# Designing a minibinder for human mRNA turnover protein 4 homolog

A lysine stands out at this site on human mRNA turnover protein 4 homolog: the starting binder meets its charged tip with aspartates and also rests a phenylalanine against it. The binder has 65 residues in three helices. Every structure and every change in binding described here is a computed estimate, presumably sensible but never measured.

Target sequence: MPKSKRDKKVSLTKTAKKGLELKQNLIEELRKCVDTYKYLFIFSVANMRNSKLKDIRNAWKHSRMFFGKNKVMMVALGRSPSDEYKDNLHQVSKRLRGEVGLLFTNRTKEEVNEWFTKYTEMDYARAGNKAAFTVSLDPGPLEQFPHSMEPQLRQLGLPTALKRGVVTLLSDYEVCKEGDVLTPEQARVLKLFGYEMAEFKVTIKYMWDSQSGRFQQMGDDLPESASESTEESDSEDDD

Starting binder: GEEEEERLREMLREILLPMILMLDDEDDPYIDWVFENMDEMSIRELIEAIEELAEMLEEMARRRQ

The predicted pose of the binder on its target:
Amino acid sequence: MPKSKRDKKVSLTKTAKKGLELKQNLIEELRKCVDTYKYLFIFSVANMRNSKLKDIRNAWKHSRMFFGKNKVMMVALGRSPSDEYKDNLHQVSKRLRGEVGLLFTNRTKEEVNEWFTKYTEMDYARAGNKAAFTVSLDPGPLEQFPHSMEPQLRQLGLPTALKRGVVTLLSDYEVCKEGDVLTPEQARVLKLFGYEMAEFKVTIKYMWDSQSGRFQQMGDDLPESASESTEESDSEDDD
Amino acid sequence: GEEEEERLREMLREILLPMILMLDDEDDPYIDWVFENMDEMSIRELIEAIEELAEMLEEMARRRQ
Repeated sequence: MPKSKRDKKVSLTKTAKKGLELKQNLIEELRKCVDTYKYLFIFSVANMRNSKLKDIRNAWKHSRMFFGKNKVMMVALGRSPSDEYKDNLHQVSKRLRGEVGLLFTNRTKEEVNEWFTKYTEMDYARAGNKAAFTVSLDPGPLEQFPHSMEPQLRQLGLPTALKRGVVTLLSDYEVCKEGDVLTPEQARVLKLFGYEMAEFKVTIKYMWDSQSGRFQQMGDDLPESASESTEESDSEDDD
Repeated sequence: GEEEEERLREMLREILLPMILMLDDEDDPYIDWVFENMDEMSIRELIEAIEELAEMLEEMARRRQ
């Protein structure tokens, strides 16, 4: 065997084994949480911000939150009735798509839902977000900016100039219209002028009960879960 | 027999799953497809998937060096 090929093979094996060990540790930690906590919730995140998620983790120190690495989470819980770690966990795995995470807690369904319904945080929109409202700027001095920022404001597309050393907006300028997909320049201008229009929100979607193995959609105990039972589902139940 | 074939499929899936997890950080729809379909694969398909993922792991190692 060529010496260089063996050296590369050893390096690959070592790197791959370390990465796998981290994911196996996460699997063990997830299963430990399944064994430890009464409830498992699936949540989704709108306008994800790592700092906001960290703040939630600090507020929920007696619980565990996992976000991202959906395949690892699916492996930990099991993907089918035959390989699931506990009853109905394969139903949780089927919902692990997109920007979702797991919350393990002993707090009740009502406490969890109430807390996360009230918890929202506004933040600045990013490029690719839809504008939540129209923003237009009136002409006049922009005293919040030092004169050294005038070139940057022009680069972003604002019709500015220095008048007696003061950054001045020369004409009406529409930054965005409600519903627009924001460009990087528009998002930057909105941030510079302090317009927050991205709502960070965590929505609790599903629940699993470790005692009973019951899996349910949040709100399924309400008329909305019976929405399939409006006409056709109710008639099947009458059968 | 059928019991031995199912045992072999389970062994092959146990080999394949760590490879999928090692490649999970790659943005490759083939990995997603293998993960979603591995329980329905024949022995031959599982072997082919293992061979393909082994090549992908070797390629990943070359790029990171």

That lysine is the target's Lys71, which binder helix 2 contacts along with Met74, Val75 and Arg79. Binder helix 1 spans the target's Ala16, Leu20, Lys23, Lys71 and Val75, while helix 3 reaches its Leu12. All substitutions are in the binder, and each trial is built on and compared with the baseline, the best design so far.

## Positions around the contact face

Trial 1 puts arginine in place of Glu52, and the modelled interaction gets stronger. Neither side chain holds a contact with the target from this position in helix 3, so the contacts do not explain the gain. Arg52 enters the baseline.

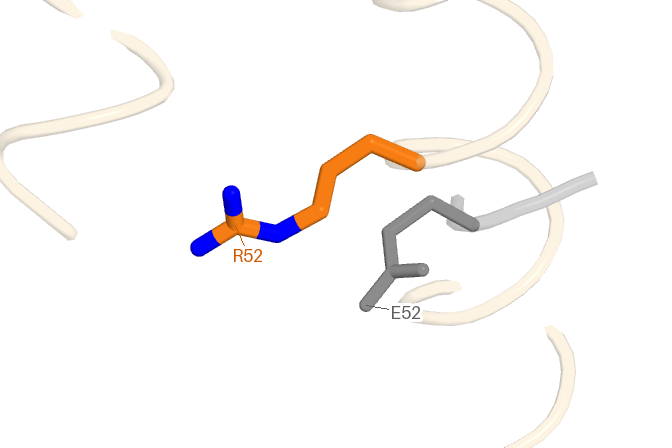
Arginine in place of binder Glu52, with the old side chain gray and the new one orange; target residues, blue in close-ups, are too distant to appear. Here and below, any dashes link polar atoms that lie close in one sampled model; only those that persist from model to model count as bonds in the text.

With arginine in place of Glu40, trial 2 leaves predicted binding about level. This helix 2 position stays out of lasting contact. Small rearrangements elsewhere, including a salt bridge from binder Glu36 to target Arg97, bring no net benefit, and the baseline stands.

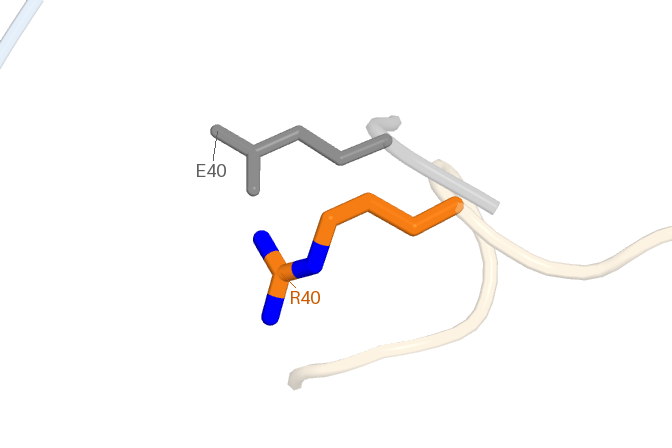
Arginine in place of binder Glu40, with no target residue near enough to draw.

Trial 3, aspartate in place of Ile31, is a predicted loss. The isoleucine only grazes target Lys71, yet with aspartate the binder cannot be placed reliably. Position 31 may need a nonpolar side chain to support the binder's own fold. The substitution is dropped.

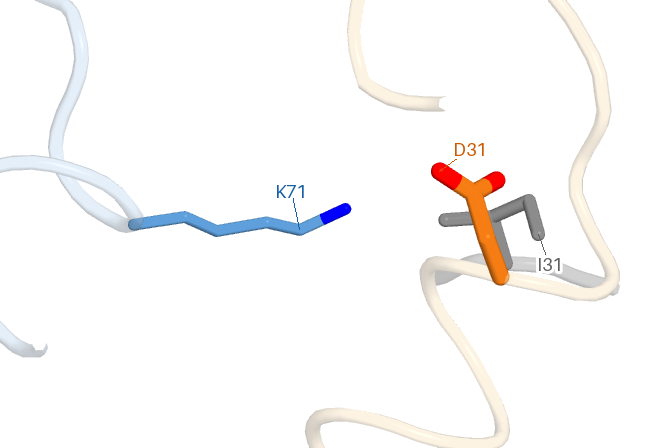
Aspartate in place of binder Ile31 near target Lys71, with the old binder overlaid on the new pose.

## Helix 1 and its surroundings

Trial 4 combines isoleucine in place of Leu17, glutamate in place of Pro18 and valine in place of Ile31, for a predicted gain. Binder Ile17 keeps the leucine's contact with target Val75. Glu18 only brushes target Leu20, where the proline packed, and Val31 has no lasting contact. Binder Glu36 also gains a salt bridge to target Arg97. No single substitution can take the credit, though valine's acceptance fits a nonpolar role for position 31. All three are carried forward.

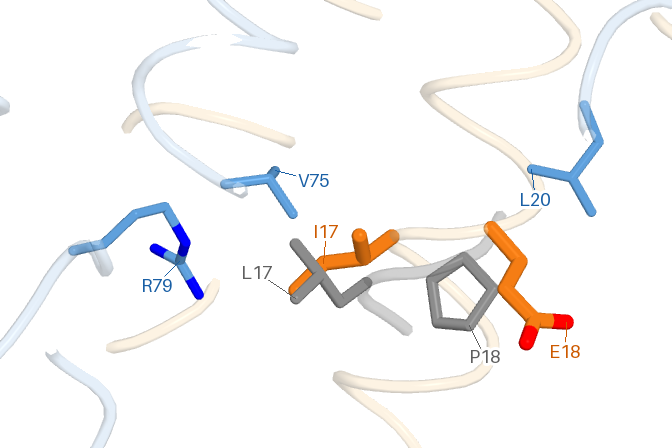
Isoleucine and glutamate in place of binder Leu17 and Pro18, with target Leu20, Val75 and Arg79.

In trial 5, alanine in place of Glu10, glutamine in place of Met19, valine in place of Ile20 and isoleucine in place of Leu57 make the modelled interaction slightly stronger. Binder positions 10 and 19 remain out of contact, Val20 still lies against target Lys71, and position 57 trades a faint touch on target Leu12 for one on Ala16. The binder's Arg62 and Gln65 now close on target Leu12, which may account for the small gain. This design becomes the baseline.

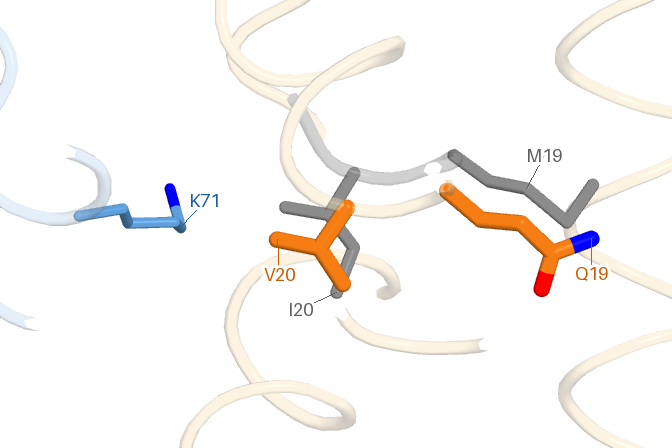
Valine and glutamine in place of binder Ile20 and Met19, with target Lys71.

Tyrosine in place of Val20, trial 6, brings a large predicted loss. The ring reaches target Val75 as well as Lys71, but the binder shifts. Its Asp24 switches from target Lys71 to Lys23, its Asp25 loses that Lys23 salt bridge, and its Met22 leaves target Leu20. A space that accepts isoleucine or valine seems too tight for tyrosine, so valine stays.

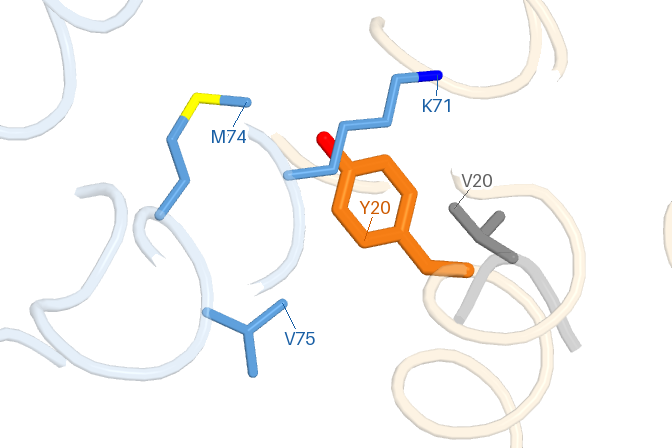
Tyrosine in place of binder Val20, with target Lys71, Met74 and Val75.

## The acidic residues and the ends of the site

Trial 7 has tryptophan in place of Asp25, glutamate in place of Ala61 and phenylalanine in place of Arg62, and the modelled interaction gets weaker. Binder position 25 gives up its salt bridges to target Lys23 and Lys69, and position 62 loses target Leu12. In a shifted pose, binder Glu61 hydrogen-bonds to target Thr13, Thr15 and the Ala16 backbone, while binder Asp24 parts from target Lys71. The new bonds apparently fail to repay the lost charge pairs and packing, and nothing is kept.

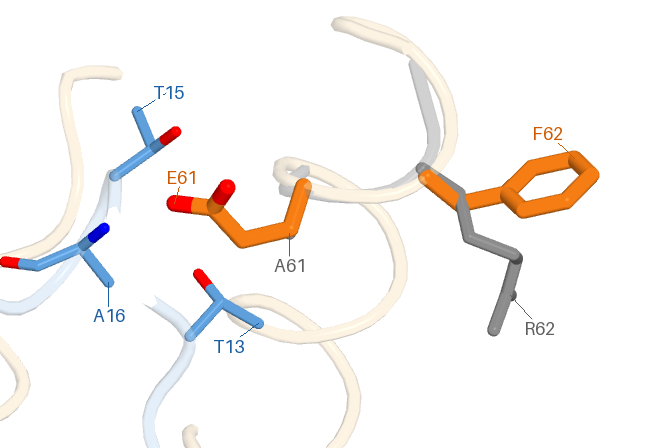
Glutamate and phenylalanine in place of binder Ala61 and Arg62, with target Thr13, Thr15 and Ala16 and the old binder overlaid on the new pose.

Glutamine in place of Asp25, tyrosine in place of Met38 and serine in place of Gln65 give trial 8 a large predicted loss. In the baseline, these binder residues engage, respectively, the target's Lys23 and Lys69, its Arg79, and its Ser11 and Leu12. The variant has no dependable pose, perhaps because widely separated holds are disturbed together, and it is set aside.

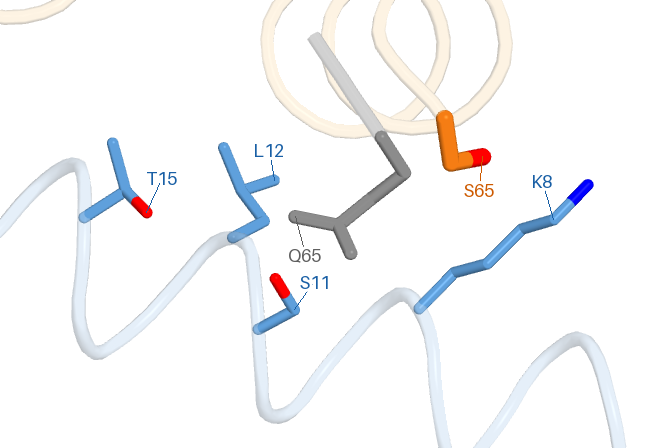
Serine in place of binder Gln65, with target Lys8, Ser11, Leu12 and Thr15.

Trial 9 joins tyrosine in place of Val20, tryptophan in place of Asp25 and glutamine in place of Glu36; the modelled interaction becomes far weaker. The tyrosine again meets target Lys71 and Val75 in a displaced pose. Binder positions 25 and 36 lose their salt bridges, and even the unchanged Asp24 and Asp32 lose theirs to target Lys71. Added bulk and lost negative charge probably both contribute. The baseline is unchanged.

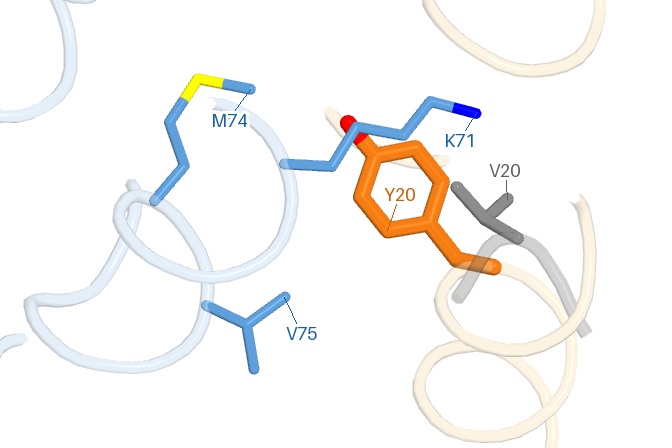
Tyrosine in place of binder Val20, beside target Lys71, Met74 and Val75.

Trial 10 sets glutamate in place of Leu21, methionine in place of Asp24, glutamate in place of Asp32 and tyrosine in place of Phe35, at a large predicted loss. In the baseline, the leucine sits against target Leu20 and Val72, the aspartates pair with target Lys71, and the phenylalanine covers target Lys71, Met74, Val75 and Arg79. No trustworthy pose emerges for the variant, which is discarded. Forcing a charge onto a nonpolar patch is one plausible cause, but the substitutions cannot be separated.

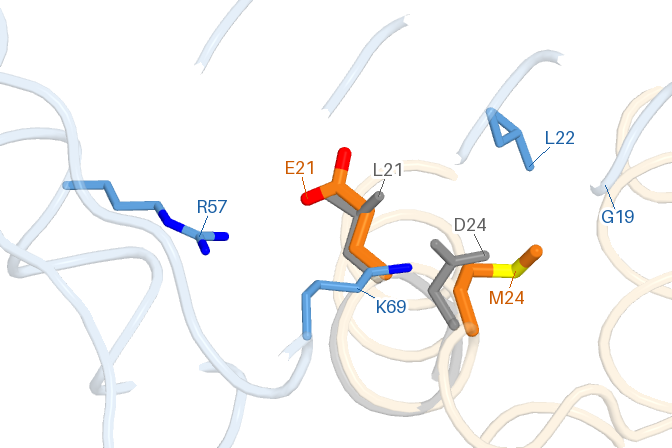
Glutamate and methionine in place of binder Leu21 and Asp24, with target Gly19, Leu22, Arg57 and Lys69 and the old binder overlaid on the new pose.

## The edges near target Leu12 and Arg79

Threonine in place of Arg64 makes little predicted difference in trial 11. Unlike the arginine, it settles against target Thr15, while binder Glu18 slips off target Leu20. An extra contact at this edge seems to count for little, and the baseline keeps Arg64.

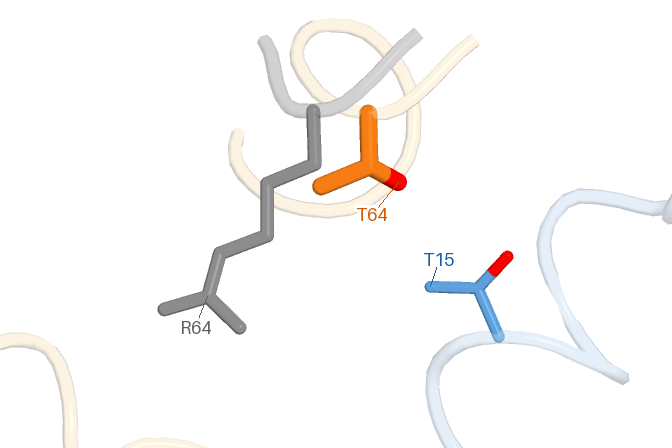
Threonine in place of binder Arg64, with target Thr15.

Trial 12 brings glutamate in place of Met38, glutamine in place of Asp39 and methionine in place of Arg62, and the modelled interaction holds about steady. The salt bridge to target Arg79 passes from binder position 39 to 38, while the glutamine hydrogen-bonds to target Asp83. Binder Met62 only skims target Leu12, where the arginine packed. Relocating the acid plausibly preserves its contribution, but the baseline stays as it is.

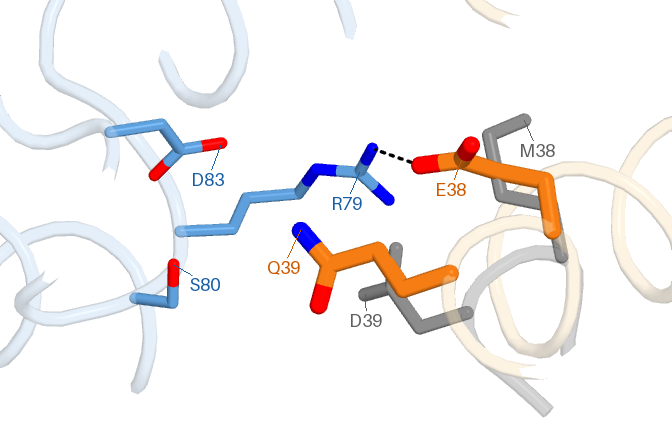
Glutamine and glutamate in place of binder Asp39 and Met38, with target Arg79, Ser80 and Asp83.

## The nonpolar patch and its outskirts

In trial 13, methionine in place of Val20, tyrosine in place of Leu21 and valine in place of Phe35 leave the modelled interaction far weaker. The original side chains together cover the target's Leu20, Lys71, Val72, Met74, Val75 and Arg79. Their replacements are still largely nonpolar, yet the binder's placement becomes uncertain, suggesting that shape matters too. None is retained.

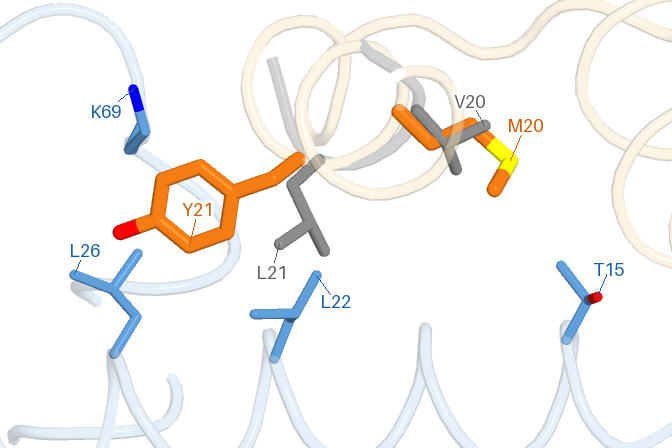
Tyrosine and methionine in place of binder Leu21 and Val20, with target Thr15, Leu22, Leu26 and Lys69 and the old binder overlaid on the new pose.

Trial 14 tests valine in place of Phe35 alone, and the predicted loss is large. The ring spans target Lys71, Met74, Val75 and Arg79, and without it no reliable pose is found. Valine is probably too short to cover that surface. This could suffice to explain trial 13, leaving the other substitutions there unjudged. Binder Phe35 remains.

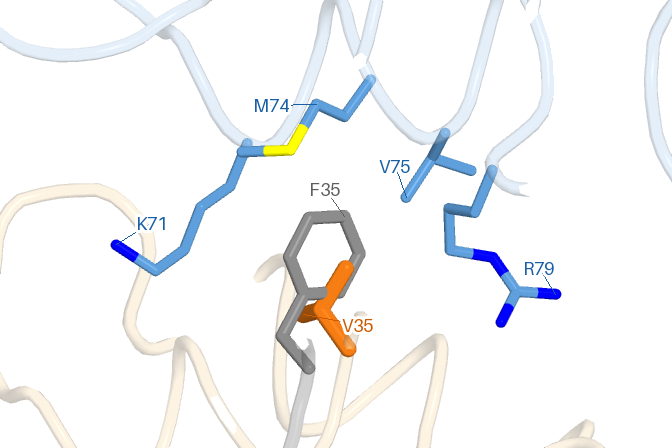
Valine in place of binder Phe35, with target Lys71, Met74, Val75 and Arg79.

With alanine in place of both Glu4 and Glu14, valine in place of Ile50 and asparagine in place of Arg64, trial 15 shows essentially no predicted change. None of the original residues holds the target steadily, and of the new ones only the asparagine touches it, lightly, at Leu12. Minor contacts come and go elsewhere. These positions appear tolerant, and the baseline stands.

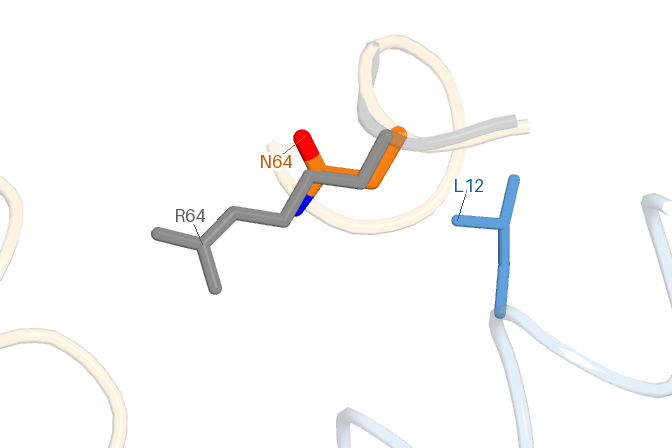
Asparagine in place of binder Arg64 near target Leu12, with the old binder overlaid on the new pose.

Trial 16 puts tyrosine in place of Leu21, glutamate in place of Asp25 and leucine in place of both Ala61 and Gln65, and the modelled interaction weakens sharply. The substitutions affect packing on target Leu20, Val72 and Leu12, along with the salt bridges to target Lys23 and Lys69. Charge is conserved, so poor fit is a reasonable suspicion, but the pose is too uncertain to locate the fault. The variant is dropped.

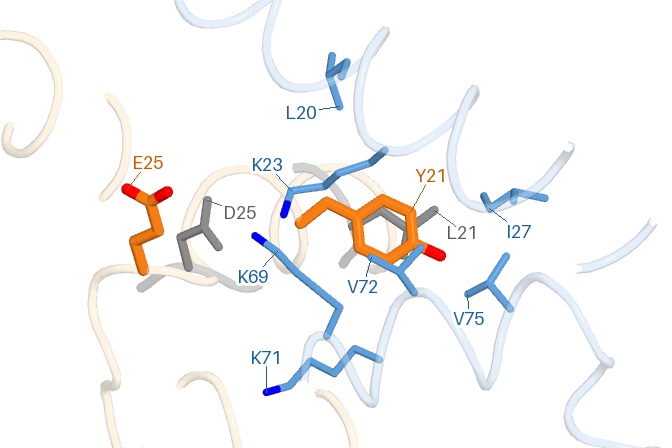
Tyrosine and glutamate in place of binder Leu21 and Asp25, with target residues including Leu20, Lys23, Lys69 and Val72.

Tryptophan in place of Ile17 produces a large predicted loss in trial 17. Leucine and isoleucine both fit against target Val75, whereas tryptophan leaves the binder without a credible placement. Its double ring is probably too bulky for the space, and isoleucine is kept.

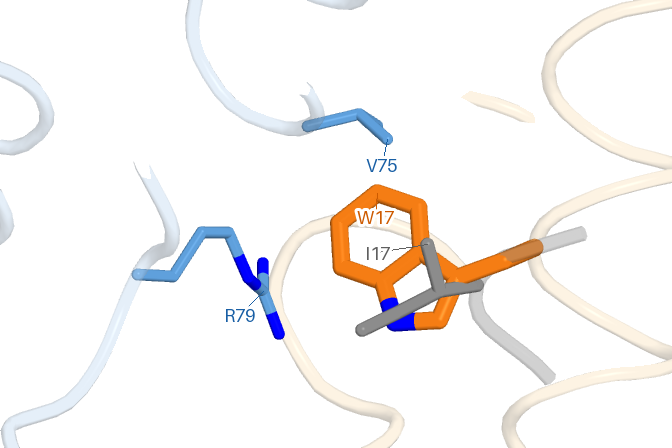
Tryptophan in place of binder Ile17, with target Val75 and Arg79.

## The whole interface

The best design is the baseline from trial 5, which carries the substitutions of trials 1, 4 and 5. Its modelled interaction is far stronger than that of the starting binder, although confidence in the predicted interface is only moderate.

Final binder: GEEEEERLRAMLREILIEQVLMLDDEDDPYVDWVFENMDEMSIRELIEAIERLAEMIEEMARRRQ

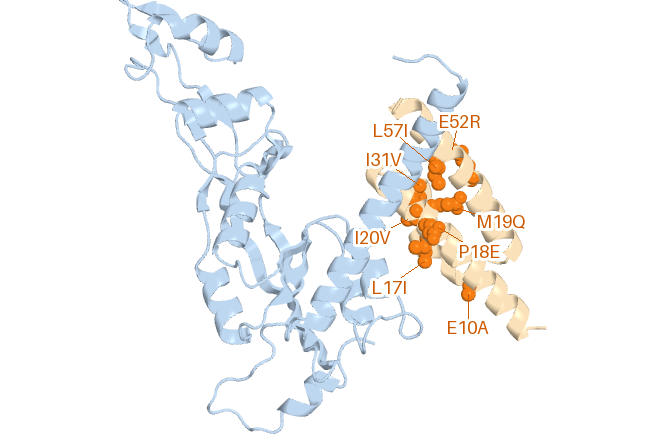
The final complex, with the target pale blue, the binder pale orange and side chains that differ from the start as orange spheres.

The predictions favor a closely fitted nonpolar center. The binder's Phe35 should keep its ring across target Lys71, Met74, Val75 and Arg79. Binder position 17 suits leucine or isoleucine against target Val75, and position 20 suits valine or isoleucine against target Lys71. Binder Leu21, on target Leu20 and Val72, also looks worth keeping, though it is only ever changed alongside other residues.

Around that center, the predictions favor acids facing the target's positive charges: binder Asp24 and Asp32 for target Lys71, binder Asp25 for target Lys23 and Lys69, binder Glu36 for target Arg97, and an acid at binder position 38 or 39 for target Arg79. That advice rests on contacts and combined substitutions, so it is less certain. The clearest things to avoid in the binder are large aromatic side chains at 17 or 20, a small one at 35, and aspartate at the nonpolar position 31.